# Side-chain edits in a nanobody directed at FliT

The target was the flagellar protein FliT from Vibrionaceae: MSLDDVEVQMKHYIDSLEEFREVLFKRQLQWFELVEQQLDLMTPDKRREIAPYISEFNEDLAQLNTLIPNISEPLNHRLVLLRRYLNDD

The starting binder was a nanobody of 124 residues: QVQLQESGGGLVQAGGSLKLSCTASGLTVSNYSMGWFRQIARKKREFVASISARGGRTNYLDSVKGRFIISRDDAKNTLYLQMNSLKPEDTAVYYCAATIRRGRLDDEDKYDYWGQGTQVTVSS

Structure prediction before any mutation:
């Protein structure tokens, strides 16, 4: 395995994280739409009963949305450093 | 137990300003979409302004755009409505409301938590 092969593998992992981020975004849009539809079928009392569960789940989703870039940005920086080394510039 | 408590209403001259507050207990304001509605006696509640959960996206009744500003302070768990250039038509009981929904926030039927209301009276 060459250093060029290492660079390719590093880029593949970074690209996979961006693909995962896009899939998660689409899933979250579907989740919000599903919740709207289910809430329309409930009484106000039932909606108030489940609201804390939905609220906390949405907060955890928001935390997940920050986690992926916190990992992918350093990984991309490390790829940039390897590319500079390989170019010897 | 969820409770929303409005304050800051009162009597003001036309052209004046008021700032309404809504302090929440039993829910975290940033995790809910919040709205202000107003009611003139015997009429259906009218949407005034909303702010979406977490993202802070705002929406306003056309007649109050540019005059009213909805905001929240997460540290104080409080929703605000800054009301400027007040007109006699703005006279109403103002209600704070909350929902876990992210859309259709101008529909009063989508809100499941309500305050008791605060009177705003604008004299000519």
């Amino acid at each position: 395995m060459s250093l060029d092969d290492v660079e390719v593998q590093m880029k593949h992992y970074i690209d996979s994280l961006e693909e995962f981020r896009e899939v998660l975004f689409k899933r979250q849009l579907q989740w919000f739409e599903l919740v709207e539809q289910q809430l329309d079928l409930m009484t106000p009392d039932k909606r108030r009963e489940i609201a804390p569960y939905i609220s906390e789940f949405n907060e955890d989703l928001a935390q997940l949305n920050t986690l992926i870039p916190n990992i992918s940005e350093p990984l991309n920086h490390r790829l940039v450093l390897l590319r500079r080394y390989l170019n010897d510039d | 137990q969820v409770q929303l408590q409005e304050s800051g209403g009162g009597l003001v001259q036309a052209g004046g300003s008021l700032k309404l507050s809504c302090t929440a207990s039993g829910l975290t304001v940033s995790n809910y979409s919040m709205g202000w509605f107003r009611q003139i006696a015997r009429k259906k509640r009218e949407f005034v302004a909303s702010i979406s959960a977490r993202g802070g996206r705002t929406n306003y009744l056309d007649s109050v755009k540019g005059r009213f500003i909805i905001s929240r302070d997460d540290a104080k768990n409080t929703l605000y409505l800054q009301m400027n250039s007040l007109k006699p038509e703005d006279t109403a009981v103002y209600y704070c409301a909350a929902t876990i929904r992210r859309g259709r926030l101008d529909d009063e039927d989508k809100y499941d938590y309500w305050g008791q209301g605060t009177q705003v009276t604008v004299s000519s």

The site was a helical surface between W31 and N65 of the target, mixing hydrophobic residues (F32, L39, I54) with acidic (E36, D40) and basic ones (R47, R48). The binder met it mainly through CDR3, with further contacts from CDR1 and CDR2. Numbering is sequential along each chain and follows no antibody scheme. All structures and binding outcomes described here were computed rather than measured.

## Trial 1: R101H and R104Y

Carrying R101H and R104Y, the complex was predicted to be less stable than the running best, initially the starting design. Both CDR3 arginines had formed salt bridges with the target's E36 and D40. The variant could not be placed reliably, perhaps because this acidic patch lost both partners at once.

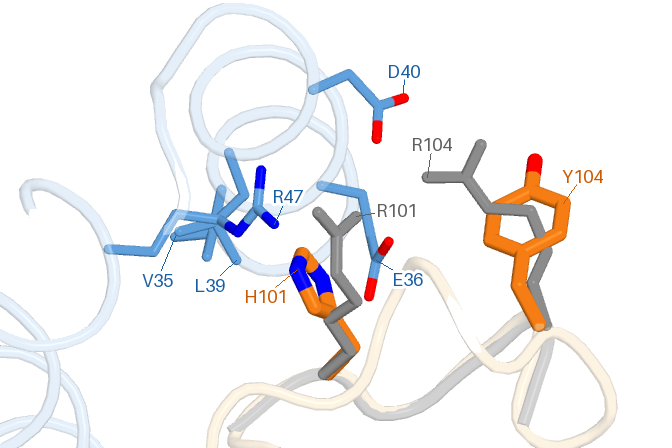
R101H and R104Y laid onto the earlier pose, with old side chains gray, new ones orange, and target V35, E36, L39, D40 and R47 blue. In every panel, a dashed line is a polar contact in that particular model; the discussion ignores those that don't recur across predictions.

## Trial 2: R101I and Y113E

Set against the running best, R101I with Y113E was at a predicted disadvantage. Isoleucine could not replace the salt bridges of R101, and glutamate removed a CDR3 ring that had rested against the target's R48. No dependable pose emerged, and either edit could have been responsible.

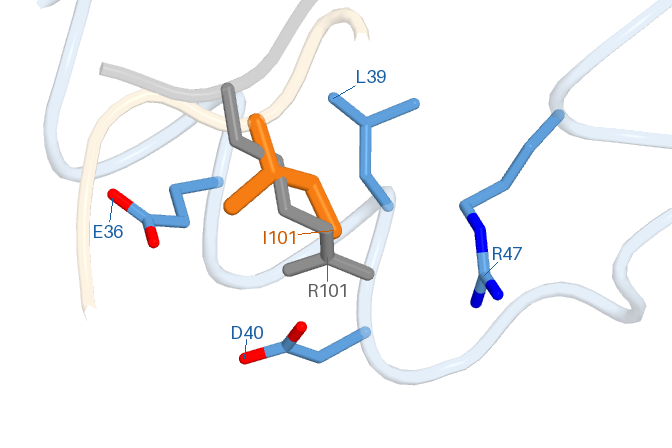
R101I beside target E36, L39, D40 and R47.

## Trial 3: Y113L

With Y113L, the binder was expected to grip the target worse. The tyrosine had lain against the target's R48 and hydrogen-bonded to its backbone. Leucine left the pose uncertain, suggesting that a merely hydrophobic side chain was insufficient here.

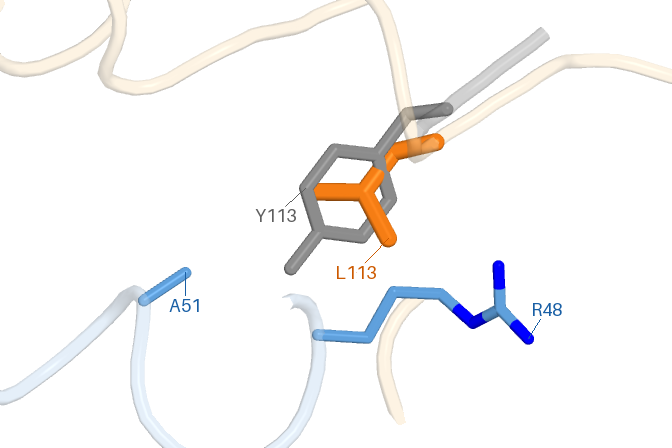
Y113L beside target R48 and A51.

## Trial 4: Y32T and R102Q

Together, Y32T and R102Q reduced predicted binding. In CDR1, Y32 had touched the target's S55, while R102 in CDR3 had leaned on F32 and formed a backbone hydrogen bond to E36. The shorter replacements may have covered too little surface, but no clear pose was available to show this.

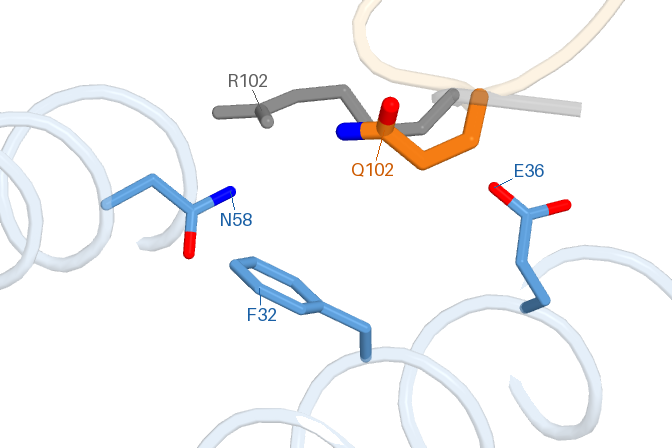
R102Q beside target F32, E36 and N58.

## Trial 5: G103N

Carrying G103N, the complex appeared as stable in the model as the running best. Glycine had only grazed the target's E36, whereas asparagine made a backbone hydrogen bond to it, and the binder's K110 gained a salt bridge with D40. These additions brought no evident benefit, and the edit was not kept.

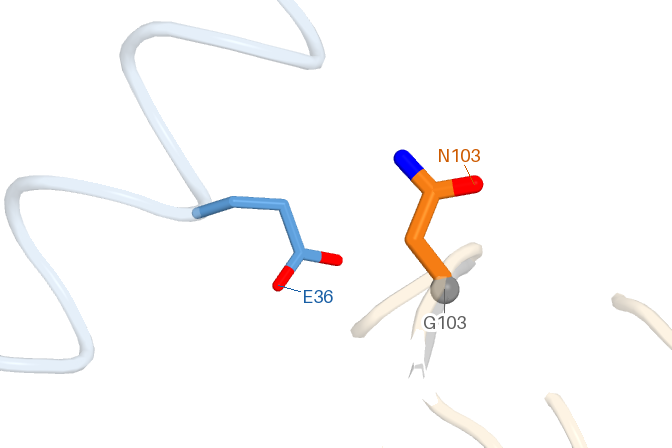
G103N beside target E36.

## Trial 6: R101Y

Between R101Y and the running best, the predicted advantage went to the variant, which was carried forward. Arginine had paired with the target's E36 and D40 but also sat near the like-charged R47. Tyrosine stayed against E36 and L39, added contact with R47, and hydrogen-bonded to D40 and to the backbone of L39 and D40. A neutral ring with a polar tip plausibly suited this mixed-charge patch, relieving repulsion while still satisfying the acid.

Elsewhere, the binder's G103 and D109 gained backbone hydrogen bonds to E36 and R47, respectively, and Y113 lost its bond to R48.

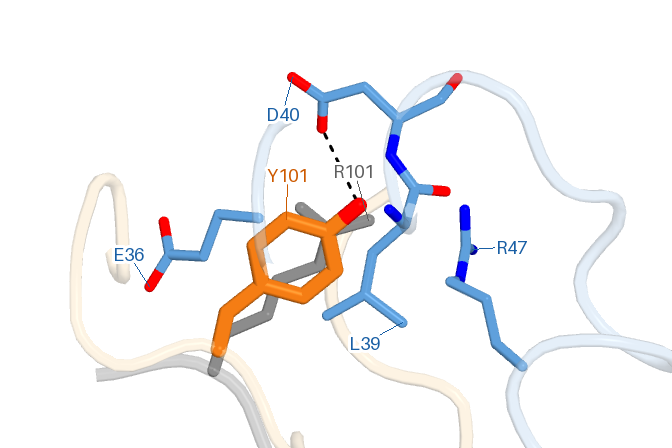
R101Y beside target E36, L39, D40 and R47.

## Trial 7: I100F and D112Y

With I100F and D112Y, the modelled grip was far worse, and the binder found no settled position. In CDR3, I100 had nestled against the target's L39, I54 and S55, and D112 had formed a salt bridge with R47. Crowding by the new rings, loss of the charge pair, or both could explain the result.

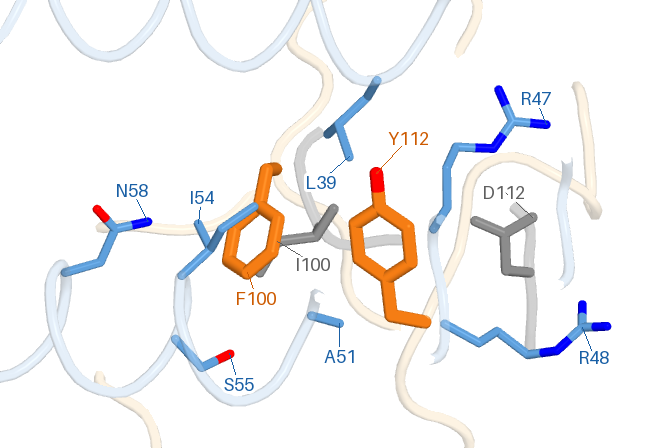
I100F and D112Y beside target L39, R47, R48, A51, I54, S55 and N58.

## Trial 8: A53T

A53T did essentially nothing to predicted binding and was not retained. Neither alanine nor threonine at this CDR2 position made lasting contact with the target, which probably explains the indifference.

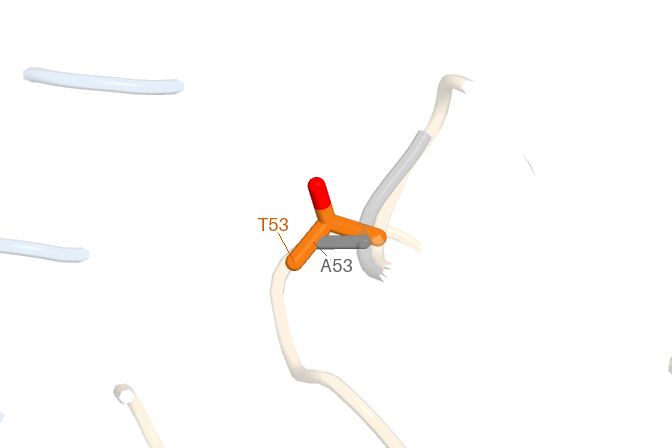
A53T, with no target residue close enough to be drawn.

## Trial 9: Y101R and R102S

Carrying Y101R and R102S, the complex was computed to be far less stable than the running best, and its pose was unresolved. The reversion surrendered the tyrosine's hydrogen bonds around the target's D40, while serine offered little to cover F32. The variant differed from the starting design, which did have a defined pose, only by R102S, suggesting that position 102 needed bulk.

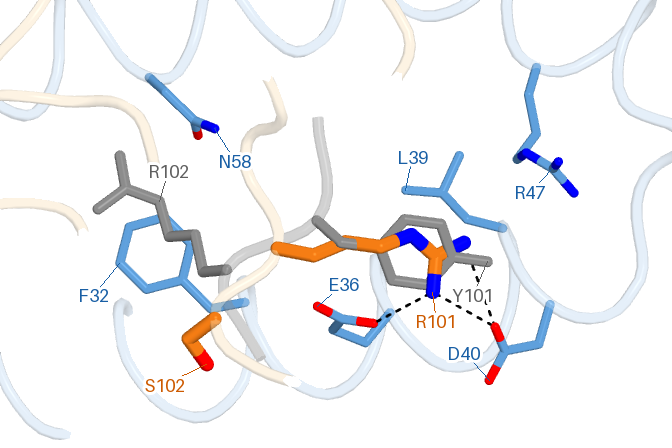
Y101R and R102S beside target F32, E36, L39, D40, R47 and N58.

## Trial 10: Y32R and Y101H

Against Y32R with Y101H, the running best held a large predicted advantage. Arginine replaced the ring beside the target's S55, and histidine was probably too short to reproduce the bonds of Y101 around D40. The model offered no trustworthy arrangement, and the two effects could not be separated.

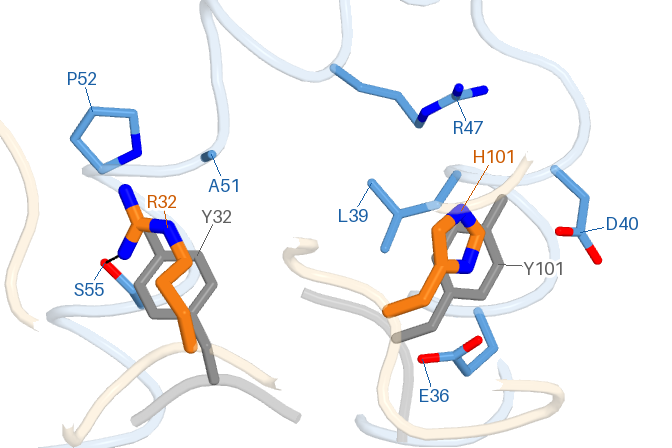
Y101H and Y32R beside target E36, L39, D40, R47, A51, P52 and S55.

## Trial 11: R54I and R102W

With R54I and R102W, the binder was predicted to grip better, and this variant became the running best. In CDR2, R54 had touched the target's A62, whereas isoleucine met F32, N58 and L61. At 102, tryptophan kept the contact with F32 and the backbone bond to E36, spread across the target's W31, V35 and I54, and hydrogen-bonded to N58. The binder's N31 also exchanged its hydrogen bond to E59 for bonds to S55 and N58.

Covering a largely hydrophobic patch with nonpolar surface in place of charge was the likely benefit, although neither edit was tested alone.

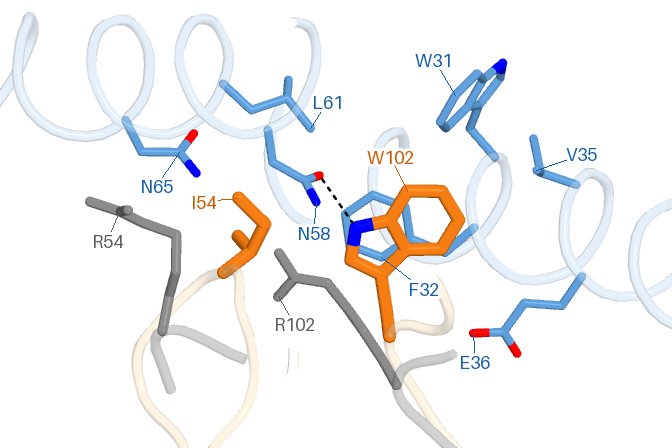
R102W and R54I beside target W31, F32, V35, E36, N58, L61 and N65.

## Trial 12: Y101N and Y113R

The effect of Y101N with Y113R was a large reduction in predicted binding, with no convincing pose. Asparagine lacked the reach of Y101 across the target's L39 and R47. Y113 had rested on R48 and A51, so arginine there may have introduced repulsion from R48.

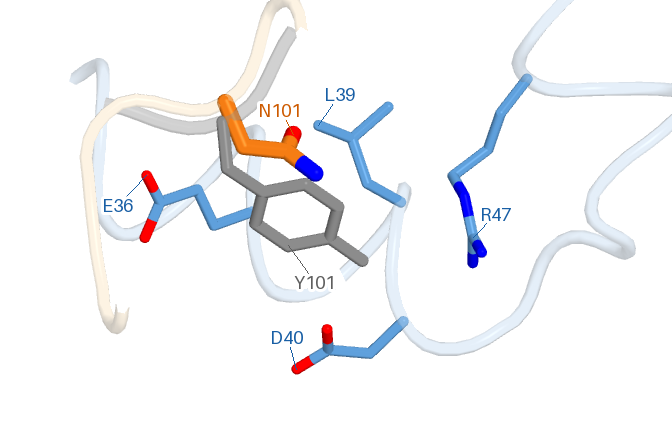
Y101N laid onto the earlier pose, beside target E36, L39, D40 and R47.

## Trial 13: Y101F and W102F

Carrying Y101F and W102F, the modelled complex appeared far less stable than the running best. F101 occupied much the same place as tyrosine but, lacking the hydroxyl, made no hydrogen bonds to the target's L39 or D40. F102 still touched F32, yet lost W31, V35, the target's I54 and the hydrogen bond to N58. The binder's own I54 also parted from N58 and L61. Aromatic character alone therefore seemed insufficient for this pair of positions.

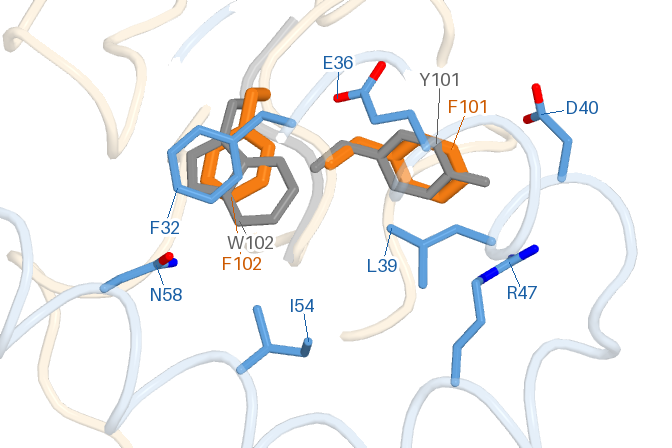
W102F and Y101F beside target F32, E36, L39, D40, R47, I54 and N58.

## Trial 14: G103S

In predicted binding, G103S tied with the running best and was not adopted. Serine kept the backbone hydrogen bond to the target's E36 and added one from its side chain. That bond may only have replaced one to water.

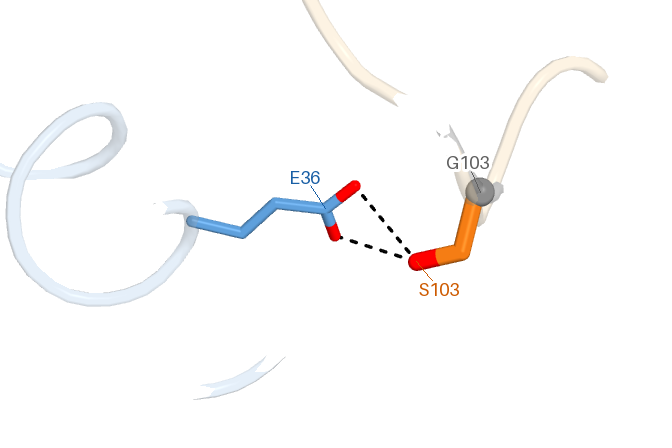
G103S beside target E36.

## Trial 15: I100V

With I100V, the expected grip was about the same, and isoleucine was retained. Valine lost touch with the target's R47 and I50 but preserved the contacts with L39, A51 and I54, which were presumably the more important ones.

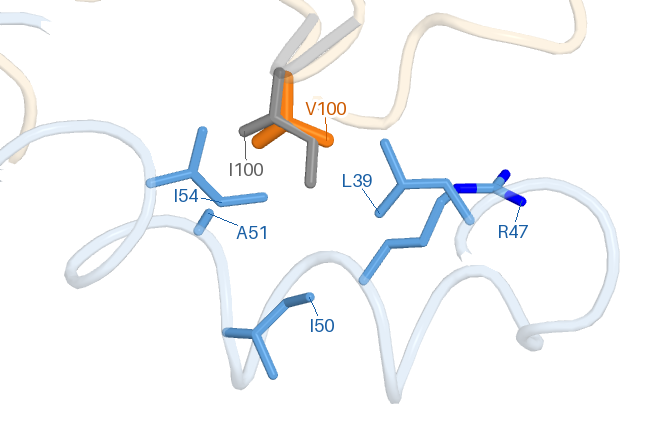
I100V beside target L39, R47, I50, A51 and I54.

## Trial 16: N31P and G103V

N31P with G103V lowered predicted binding relative to the running best. Proline in CDR1 kept the backbone bond to the target's N58 but lost the hydrogen bond to S55 and the contact with E59. Valine retained the backbone bond to E36 and pressed against that residue. The binder's R104 and K110 gained polar contacts, while Y113 drew away from A51. Since earlier edits at 103 were neutral, proline was the likelier cause, though this was not isolated.

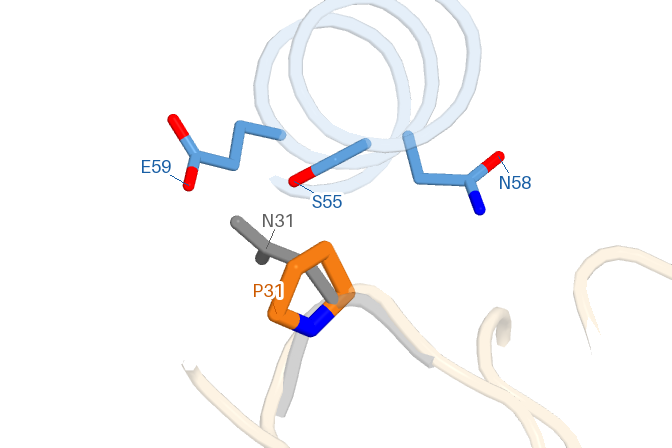
N31P beside target S55, N58 and E59.

## The final design

The best design overall carried R54I, R101Y and R102W: QVQLQESGGGLVQAGGSLKLSCTASGLTVSNYSMGWFRQIARKKREFVASISAIGGRTNYLDSVKGRFIISRDDAKNTLYLQMNSLKPEDTAVYYCAATIYWGRLDDEDKYDYWGQGTQVTVSS

It was predicted to bind far better than the starting design, with moderate confidence in the modelled interface.

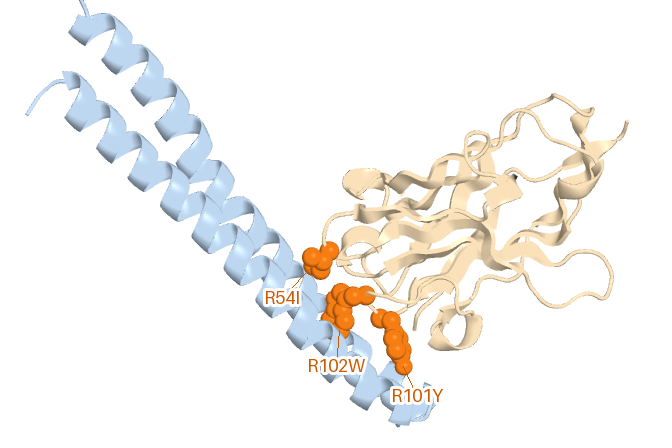
The whole final complex, with the target pale blue, the binder pale orange, and side chains that differ from the start as orange spheres.

## What the target asks of a binder

The predictions favored an interface centered on CDR3. Position 101 did best with tyrosine, whose ring lay between the target's E36, L39 and R47 while its hydroxyl reached D40. Tryptophan at 102, together with isoleucine at 54, covered the hydrophobic patch around the target's F32. Position 100 accepted either isoleucine or valine against L39, A51 and I54.

Around this core, the predictions favored keeping the binder's D112 paired with the target's R47, Y113 against R48, and N31 and Y32 near S55, although among these only Y113 was edited alone. They disfavored leucine at 113 and variants with smaller side chains at 101 or 102, always tested alongside another edit. Extra hydrogen bonds at 103 and threonine at 53 offered no predicted gain.